# Designing a minibinder for a bacterial GIY-YIG nuclease family protein

The target is a bacterial protein of the GIY-YIG nuclease family, and the sequence here may be a single domain of it.

Target sequence: MEDALRAFEQVAALAGHSLRPGELEVQFLAAPHQPPTALPSGRMAVYCFGFGDEWLKIGKAGPKSGPRFTSHHYNTSAPSTLAKSLIADSRMGSVADFRPERAGDWIRQRTHRVNLLLPSRRDGTLLALLEAFLHARFKPRYEGH

Starting binder, 63 residues: MKKRRYTKAERKRYLASLDRDELGGFIDRLLEAVESGEIDKEQFRAFLSDFVDEVPRRRRRAQ

Computed backbone of the complex, before any changes:
Amino acid sequence: MEDALRAFEQVAALAGHSLRPGELEVQFLAAPHQPPTALPSGRMAVYCFGFGDEWLKIGKAGPKSGPRFTSHHYNTSAPSTLAKSLIADSRMGSVADFRPERAGDWIRQRTHRVNLLLPSRRDGTLLALLEAFLHARFKPRYEGH
Amino acid sequence: MKKRRYTKAERKRYLASLDRDELGGFIDRLLEAVESGEIDKEQFRAFLSDFVDEVPRRRRRAQ
């Protein structure tokens, strides 16, 4: 992650979107974790779910898309959630503590999470660039919206 | 210094032709190209903009 973010800062600078020190905030949530209770006011984010050495899901939330940051991916109520992807993935059958009916609990217990926060006053194209950059570089297991 | 210039059609065709591993390394190669002077900043930004469009397009196809 740190090497990727260093490269992203170079890309952003060349694109005319230079980042000030501390402007990109990194939050690490080790397994086990609880879903964030809110997307902080004045922020937008890219979030990454990891399991072991693999990234499972990378998504983004604009400043008015709080549920995508907090609850969306732990549940099956929306079309393209991490929980749904895990339930549909036959490879999860070899994971000893995974139960499809408890996918949300498994996400909280077994995944780590990195949240990358930007001021929402920045151009939304910067958020889109960060997500696309990390998708291409990390090739997460699930590429849904 | 002689710099390469690409049309929008050429950039889109090039990006669409990359496999997943090549796309994953694309930004690193693009950084090297601008640092070496092979492309200018205008071409860098143009490729970057098209890259930002290409990645979500592939995500929709994977769905």
């Amino acid at each position: 992650m740190e090497d990727a973010l260093r490269a992203f800062e170079q890309v952003a600078a060349l694109a005319g979107h230079s980042l000030r020190p501390g402007e990109l905030e990194v939050q690490f949530l080790a397994a086990p974790h609880q879903p964030p209770t809110a997307l902080p006011s004045g922020r937008m984010a890219v979030y990454c779910f990891g399991f072991g050495d693999e990234w499972l899901k990378i998504g983004k939330a604009g400043p008015k898309s709080g549920p995508r940051f907090t609850s969306h991916h732990y549940n099956t109520s929306a079309p393209s959630t991490l929980a749904k992807s895990l339930i549909a993935d036959s490879r999860m059958g070899s994971v000893a503590d995974f139960r499809p009916e408890r996918a949300g609990d498994w996400i909280r217990q077994r995944t780590h999470r990195v949240n990358l926060l930007l001021p929402s006053r920045r151009d939304g194209t910067l958020l889109a660039l960060l997500e696309a950059f990390l998708h291409a570089r990390f090739k997460p297991r699930y590429e849904g919206h | 210094m002689k710099k390469r210039r690409y049309t929008k059609a050429e950039r889109k065709r090039y990006l669409a032709s990359l496999d997943r591993d090549e796309l994953g390394g694309f930004i690193d190669r693009l950084l090297e190209a601008v640092e070496s002077g092979e492309i200018d900043k205008e071409q860098f930004r143009a490729f970057l903009s098209d890259f930002v469009d290409e990645v979500p397009r592939r995500r929709r196809r994977a769905q």

The site combines a largely nonpolar helical surface, including target V11, L14, L129, A132 and F133, with charged target residues E131, R137, K139 and E143. The binder meets it with helices 2 and 3.

All structures here are computed, and every statement about binding is a prediction drawn from those models, not a measurement. Each design is made from the baseline, the best design so far, and compared with it. Residues belong to the binder unless marked as the target's.

## 1. D19S and V34Y

Q: Would the D19S, V34Y design be a stronger or weaker candidate for binding?

A: Stronger, the prediction suggests. In helix 2, V34 only grazes target L14, whereas the larger Y34 packs against it. Loop position 19 has no steady contact either way, and F44 leaves target V11. The ring's reach may explain the gain, though neither change is tested alone. Both enter the baseline.

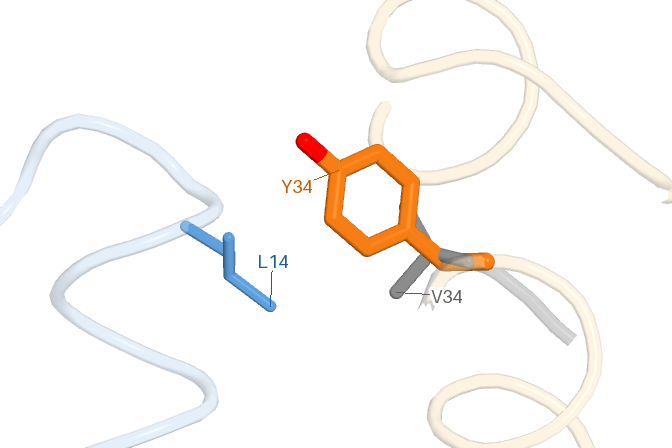
V34Y beside target L14, with the old side chain gray, the new one orange and the target blue. Each close-up shows one of several predicted models, with close polar atoms joined by dashes; the text follows the consensus of the predictions, so the two can differ.

## 2. L31K and K41R

Q: How does the L31K, K41R design bind compared with the baseline?

A: It is predicted to bind more weakly. K31 keeps leucine's contact with target V11, adds target L14 and hydrogen-bonds to target Q10. R41 gains a bond to the backbone of target L14, but R45 loses its own, and L48 leaves target L129. Placing charge against nonpolar residues may cost more than the new bonds return. Neither change is kept.

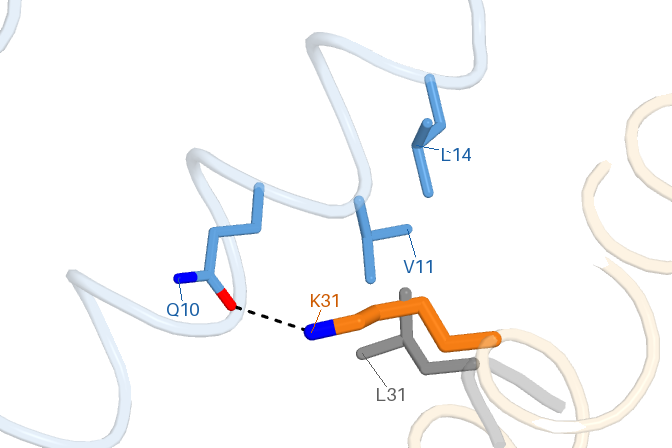
L31K with target Q10, V11 and L14.

## 3. D21Y, D28A and F44L

Q: Should D21Y, D28A and F44L together keep, gain or lose binding?

A: A large loss is expected, so the baseline stays. Previously, D21 and D28 form salt bridges with target K139 and R137, and F44 rests on target L14. Removing both acids is a plausible cause, but the new design cannot be placed reliably.

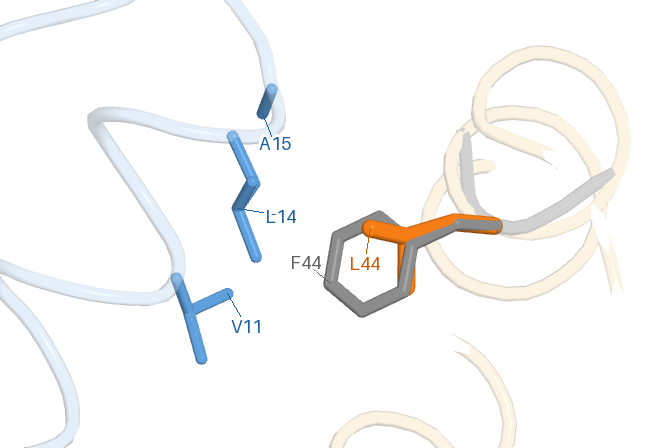
F44L laid onto the baseline's pose, with target V11, L14 and A15.

## 4. I27A and F44V

Q: Do I27A and F44V make a stronger or weaker candidate?

A: Neither; predicted binding is about equal. The smaller side chains still meet target F133 and L14, respectively. R20 loses some contacts, while L31 reaches target L14 and L48 reaches target A15, perhaps compensating. The baseline is unchanged.

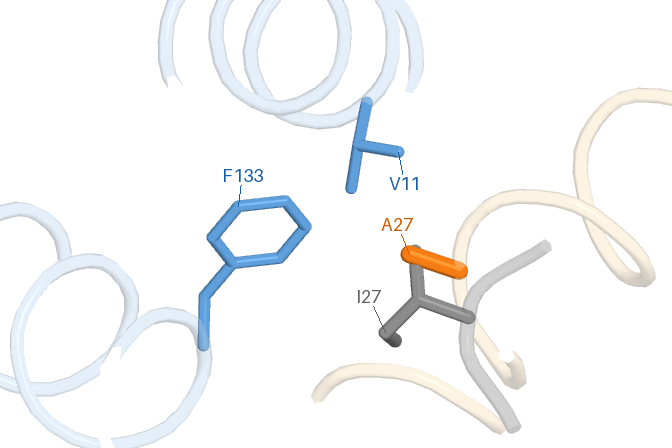
I27A with target V11 and F133.

## 5. I27F

Q: How does I27F alone compare with the baseline?

A: Modeled binding is far weaker, and the change is dropped. I27 touches target F133, and the phenylalanine adds target V11 and L129. Meanwhile F44 gains target V11 and L48 loses target L129. The ring may crowd its neighbors in this setting, so more contact need not mean a better fit.

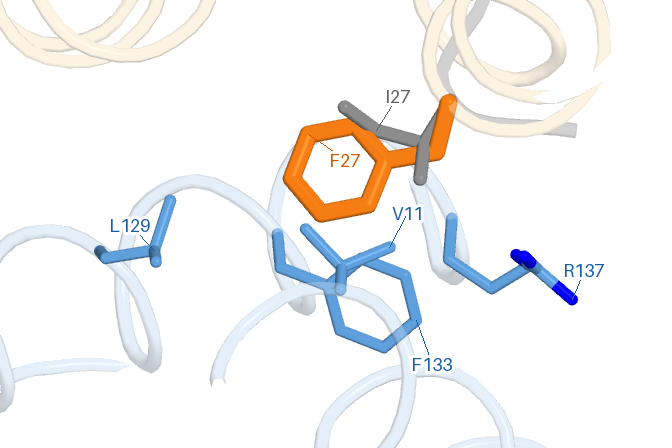
I27F with target V11, L129, F133 and R137.

## 6. R20Q, D21Y and Q63D

Q: Is binding likely to hold, rise or fall with R20Q, D21Y and Q63D?

A: It is predicted to fall sharply. In the baseline, R20 pairs with target E143 and D21 with target K139, while terminal Q63 only brushes the target. No dependable pose emerges, but neutral replacements cannot form those salt bridges, which may explain the loss. None is kept.

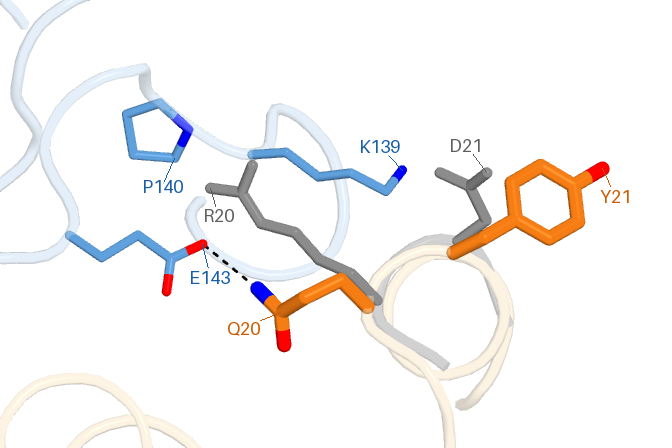
R20Q and D21Y with target K139, P140 and E143.

## 7. K41E

Q: Would K41E strengthen or weaken the candidate?

A: It weakens predicted binding, so K41 stays. At this helix 3 position, lysine and glutamate both just skim target L14. The charge reverses, but the contacts do not explain the result.

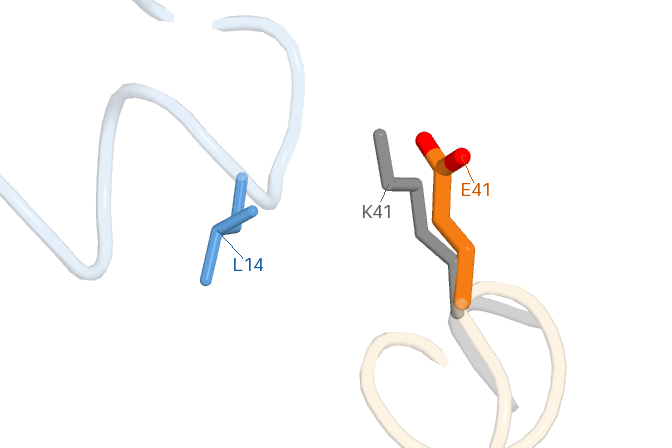
K41E beside target L14.

## 8. V52I and V55L

Q: How does the V52I, V55L design bind relative to the baseline?

A: Far more weakly, by prediction. In helix 3, V52 sits against target A128 and L129, and V55 against target A132 and H135. Helices can approach closely over alanines, so slightly larger side chains may not fit, although the new arrangement is uncertain. Both valines remain.

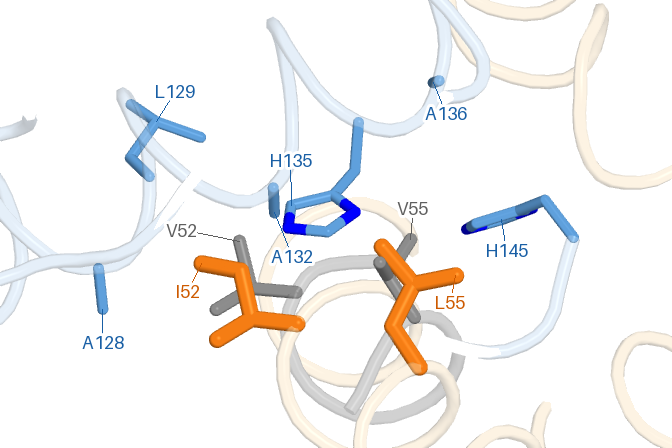
V52I and V55L with target A128, L129, A132 and H135.

## 9. R20N, D28A and L48F

Q: Should R20N, D28A and L48F preserve, improve or reduce binding?

A: A steep reduction is expected, and all are discarded. The changes remove the charges that pair with target E143 and R137, and put a ring where L48 meets target V11 and L129. Lost attraction or crowding could be responsible; there is no trustworthy pose to consult.

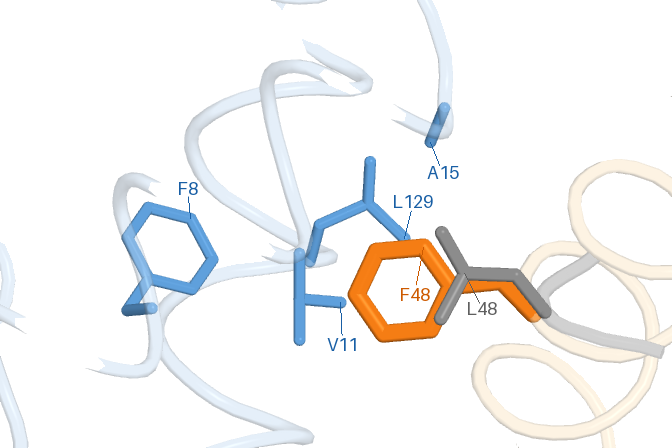
L48F with target F8, V11, A15 and L129.

## 10. L31I, F51Y and V52F

Q: Is the L31I, F51Y, V52F design a stronger or weaker prospect?

A: Much weaker in the prediction, so the baseline holds. Beforehand, L31 contacts target V11, F51 covers target A132, F133 and A136, and V52 meets target A128 and L129. An added hydroxyl and extra bulk may suit this nonpolar surface poorly, but the new contacts are unresolved.

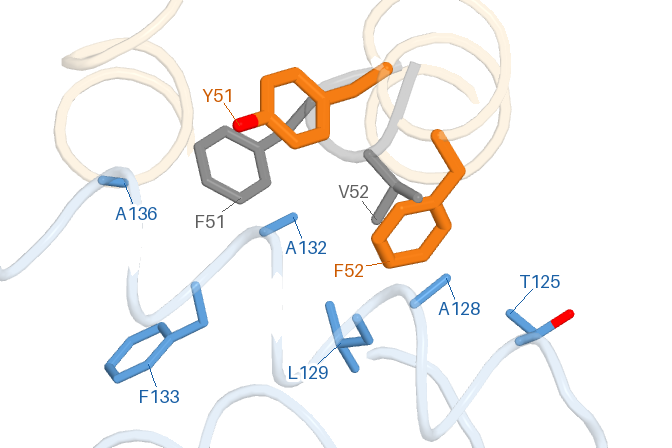
V52F and F51Y with target A128, L129, A132, F133 and A136.

## 11. L23R

Q: How does binding with L23R compare with the baseline?

A: It is computed to be far weaker, so L23 stays. This helix 2 leucine hardly reaches target A136, and the arginine design has no reliable placement. So slight a contact explains little, though a long, charged side chain might disturb the binder's own packing.

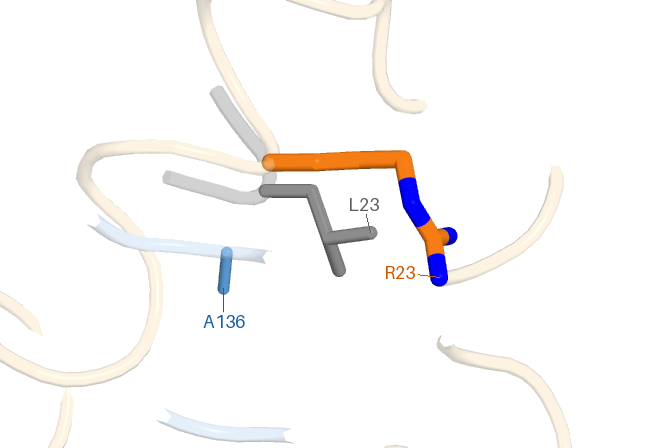
L23R beside target A136.

## 12. D21P and R59S

Q: Would D21P with R59S keep, gain or lose binding?

A: A heavy loss is predicted. P21 gives up the salt bridge to target K139. S59 still bonds to the backbone of target E143 and hydrogen-bonds to target H145, but lacks arginine's salt bridge to target E131 and its hold on target H135. Both lost charge pairs may matter. Neither change is kept.

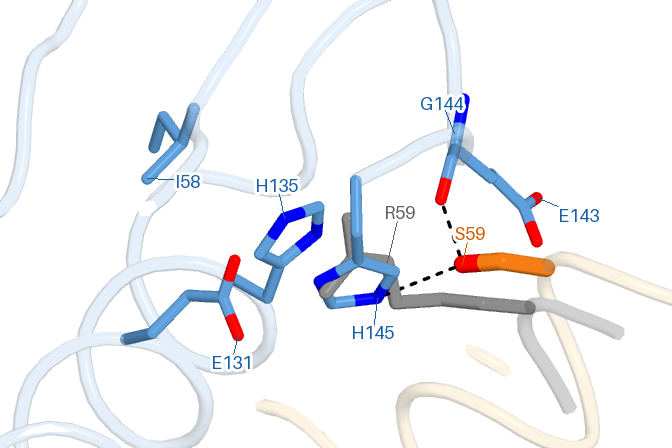
R59S with target E131, H135, E143 and H145.

## 13. D21E and Q63S

Q: Do D21E and Q63S give a stronger or weaker candidate?

A: Weaker, as modeled, so both are dropped. E21 retains the negative charge yet loses the salt bridge to target K139, while position 63 remains at the fringe of target G144 and H145. This suggests that side-chain length matters at 21, as well as charge.

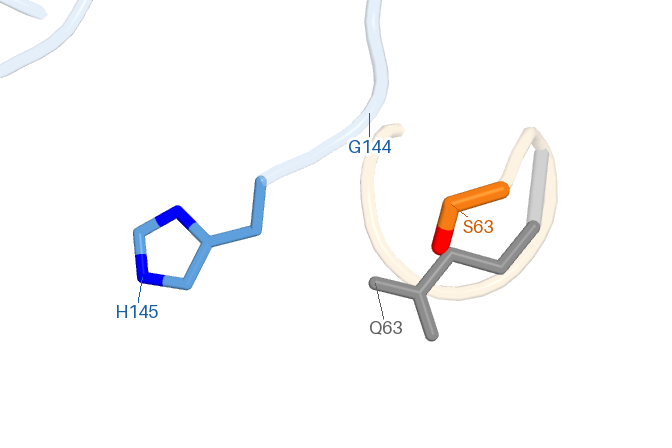
Q63S with target G144 and H145.

## 14. Y34W

Q: How does Y34W bind next to the baseline?

A: Predicted binding is far weaker, and Y34 stays. Both rings lie against target L14, and L48 gains target A15, so the contacts leave the drop unexplained. Tryptophan's broader shape or lack of a hydroxyl may contribute.

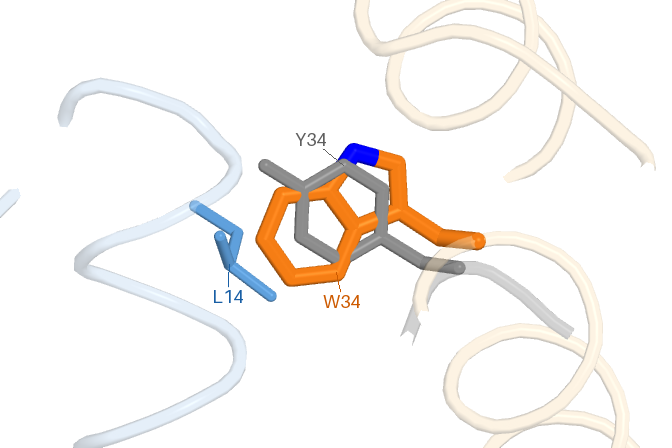
Y34W beside target L14.

## 15. L23I and Y34L

Q: Should binding hold, rise or fall with L23I and Y34L?

A: It is expected to fall greatly, leaving the baseline in place. Position 23 still grazes target A136, and L34 still meets target L14. L31 loses target V11 as L48 gains target A15. Together with Y34W, this hints that simply covering target L14 is insufficient, though L23I may share the blame.

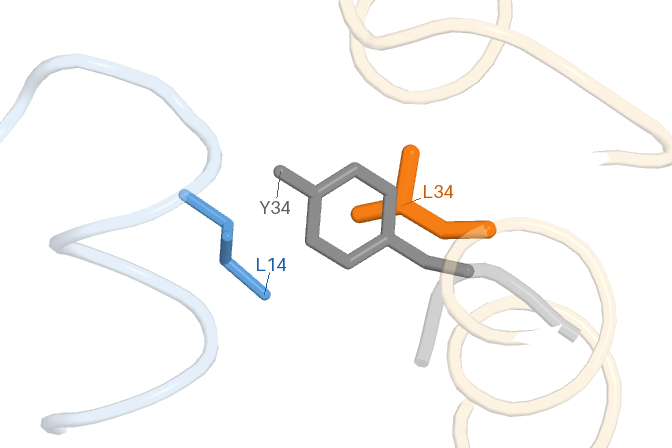
Y34L beside target L14.

## 16. I27F, A33V and F44V

Q: Would I27F, A33V and F44V make a stronger or weaker candidate?

A: Stronger, according to the prediction. F27 extends beyond target F133 to target F8, V11 and L129. V44 largely withdraws from target L14, and position 33 has no steady contact before or after. L23 settles on target A136 and the G24 backbone bonds to target R137, while R20 loses its bonds to the target's backbone.

Since I27F alone fares badly, its companions matter: the smaller V44 plausibly makes room for the ring, although A33V may contribute. All three join the baseline.

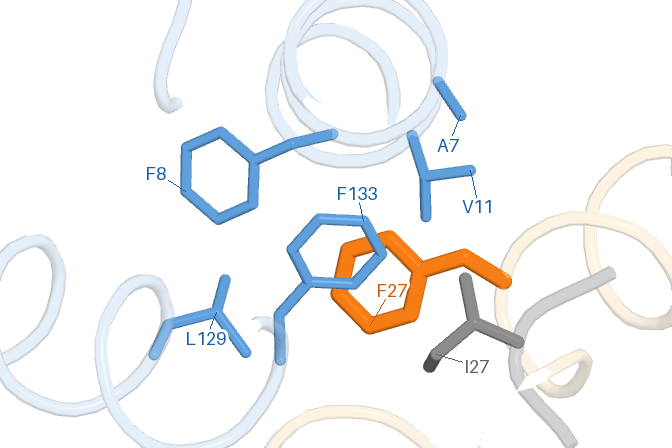
I27F with target A7, F8, V11, L129 and F133.

## 17. L31Q

Q: How does L31Q compare with this baseline?

A: It is predicted to bind about as well. L31 now lies against target Q10, and glutamine does likewise. This polar neighbor seems to tolerate either side chain. L31 is retained.

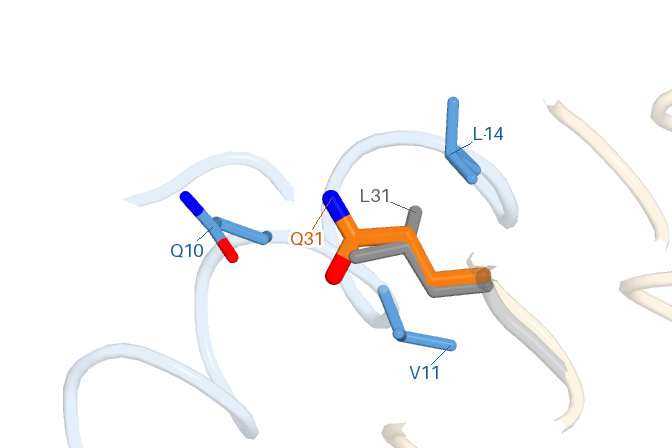
L31Q with target Q10, V11 and L14.

## 18. P56A

Q: Is P56A likely to keep, gain or lose binding?

A: A gain is predicted, and A56 enters the baseline. Neither residue steadily contacts the target, but V52 now also reaches target A132. Proline interrupts helical hydrogen bonding, so alanine may let helix 3 sit more evenly on the site.

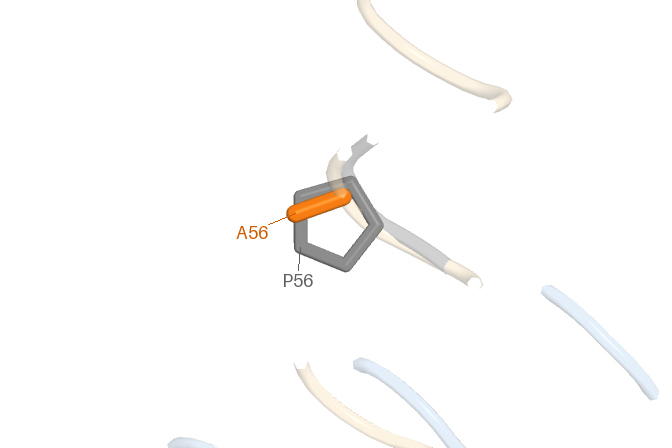
P56A, with no target residue close enough to draw.

## 19. R20I and R59G

Q: Would R20I and R59G strengthen or weaken the candidate?

A: They weaken modeled binding and are not kept. I20 still touches target K139 but cannot form a salt bridge with target E143. G59 loses the links to target E131, H135 and E143, merely brushing target G144. Losing these polar interactions is the likely cause.

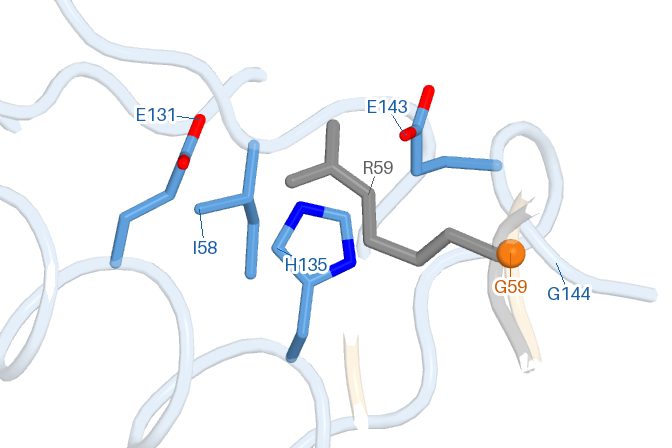
R59G with target E131, H135, E143 and G144.

## What this target wants from a binder

Design 18 is the best overall, with far better predicted binding than the start and a confidently modeled interface. It carries D19S, I27F, A33V, V34Y, F44V and P56A.

Final sequence: MKKRRYTKAERKRYLASLSRDELGGFFDRLLEVYESGEIDKEQVRAFLSDFVDEVARRRRRAQ

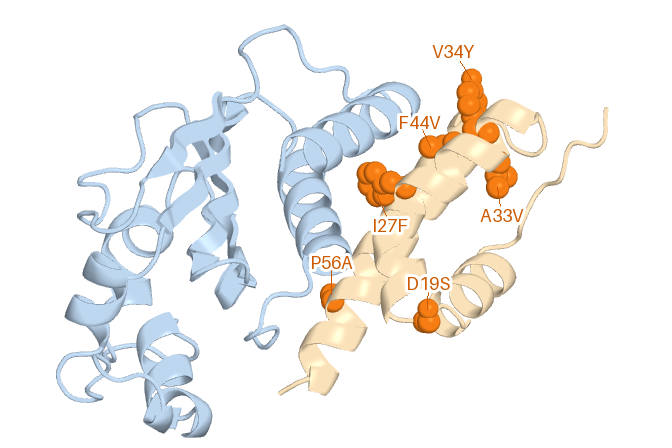
The final complex, with the target pale blue, the binder pale orange and side chains that differ from the start as orange spheres.

The predictions favor a nonpolar center with carefully matched sizes. F27 spans target F8, V11, L129 and F133, but is favored only in the design that also has V33 and V44. L48 and F51 cover the adjoining surface, compact V52 and V55 sit over the target's alanines, and tyrosine is the preferred residue at 34, against target L14.

Around that center they favor complementary charges: R20 with target E143, D21 with target K139, D28 with target R137 and R59 with target E131. Support for these pairs comes from combined changes, so their individual worth is uncertain. Alanine is preferred to proline at 56, while position 31 accepts leucine or glutamine.

The predictions argue against removing those salt bridges, enlarging the helix 3 side chains that face the target, combining F27 with F44, or introducing R23, W34 or E41.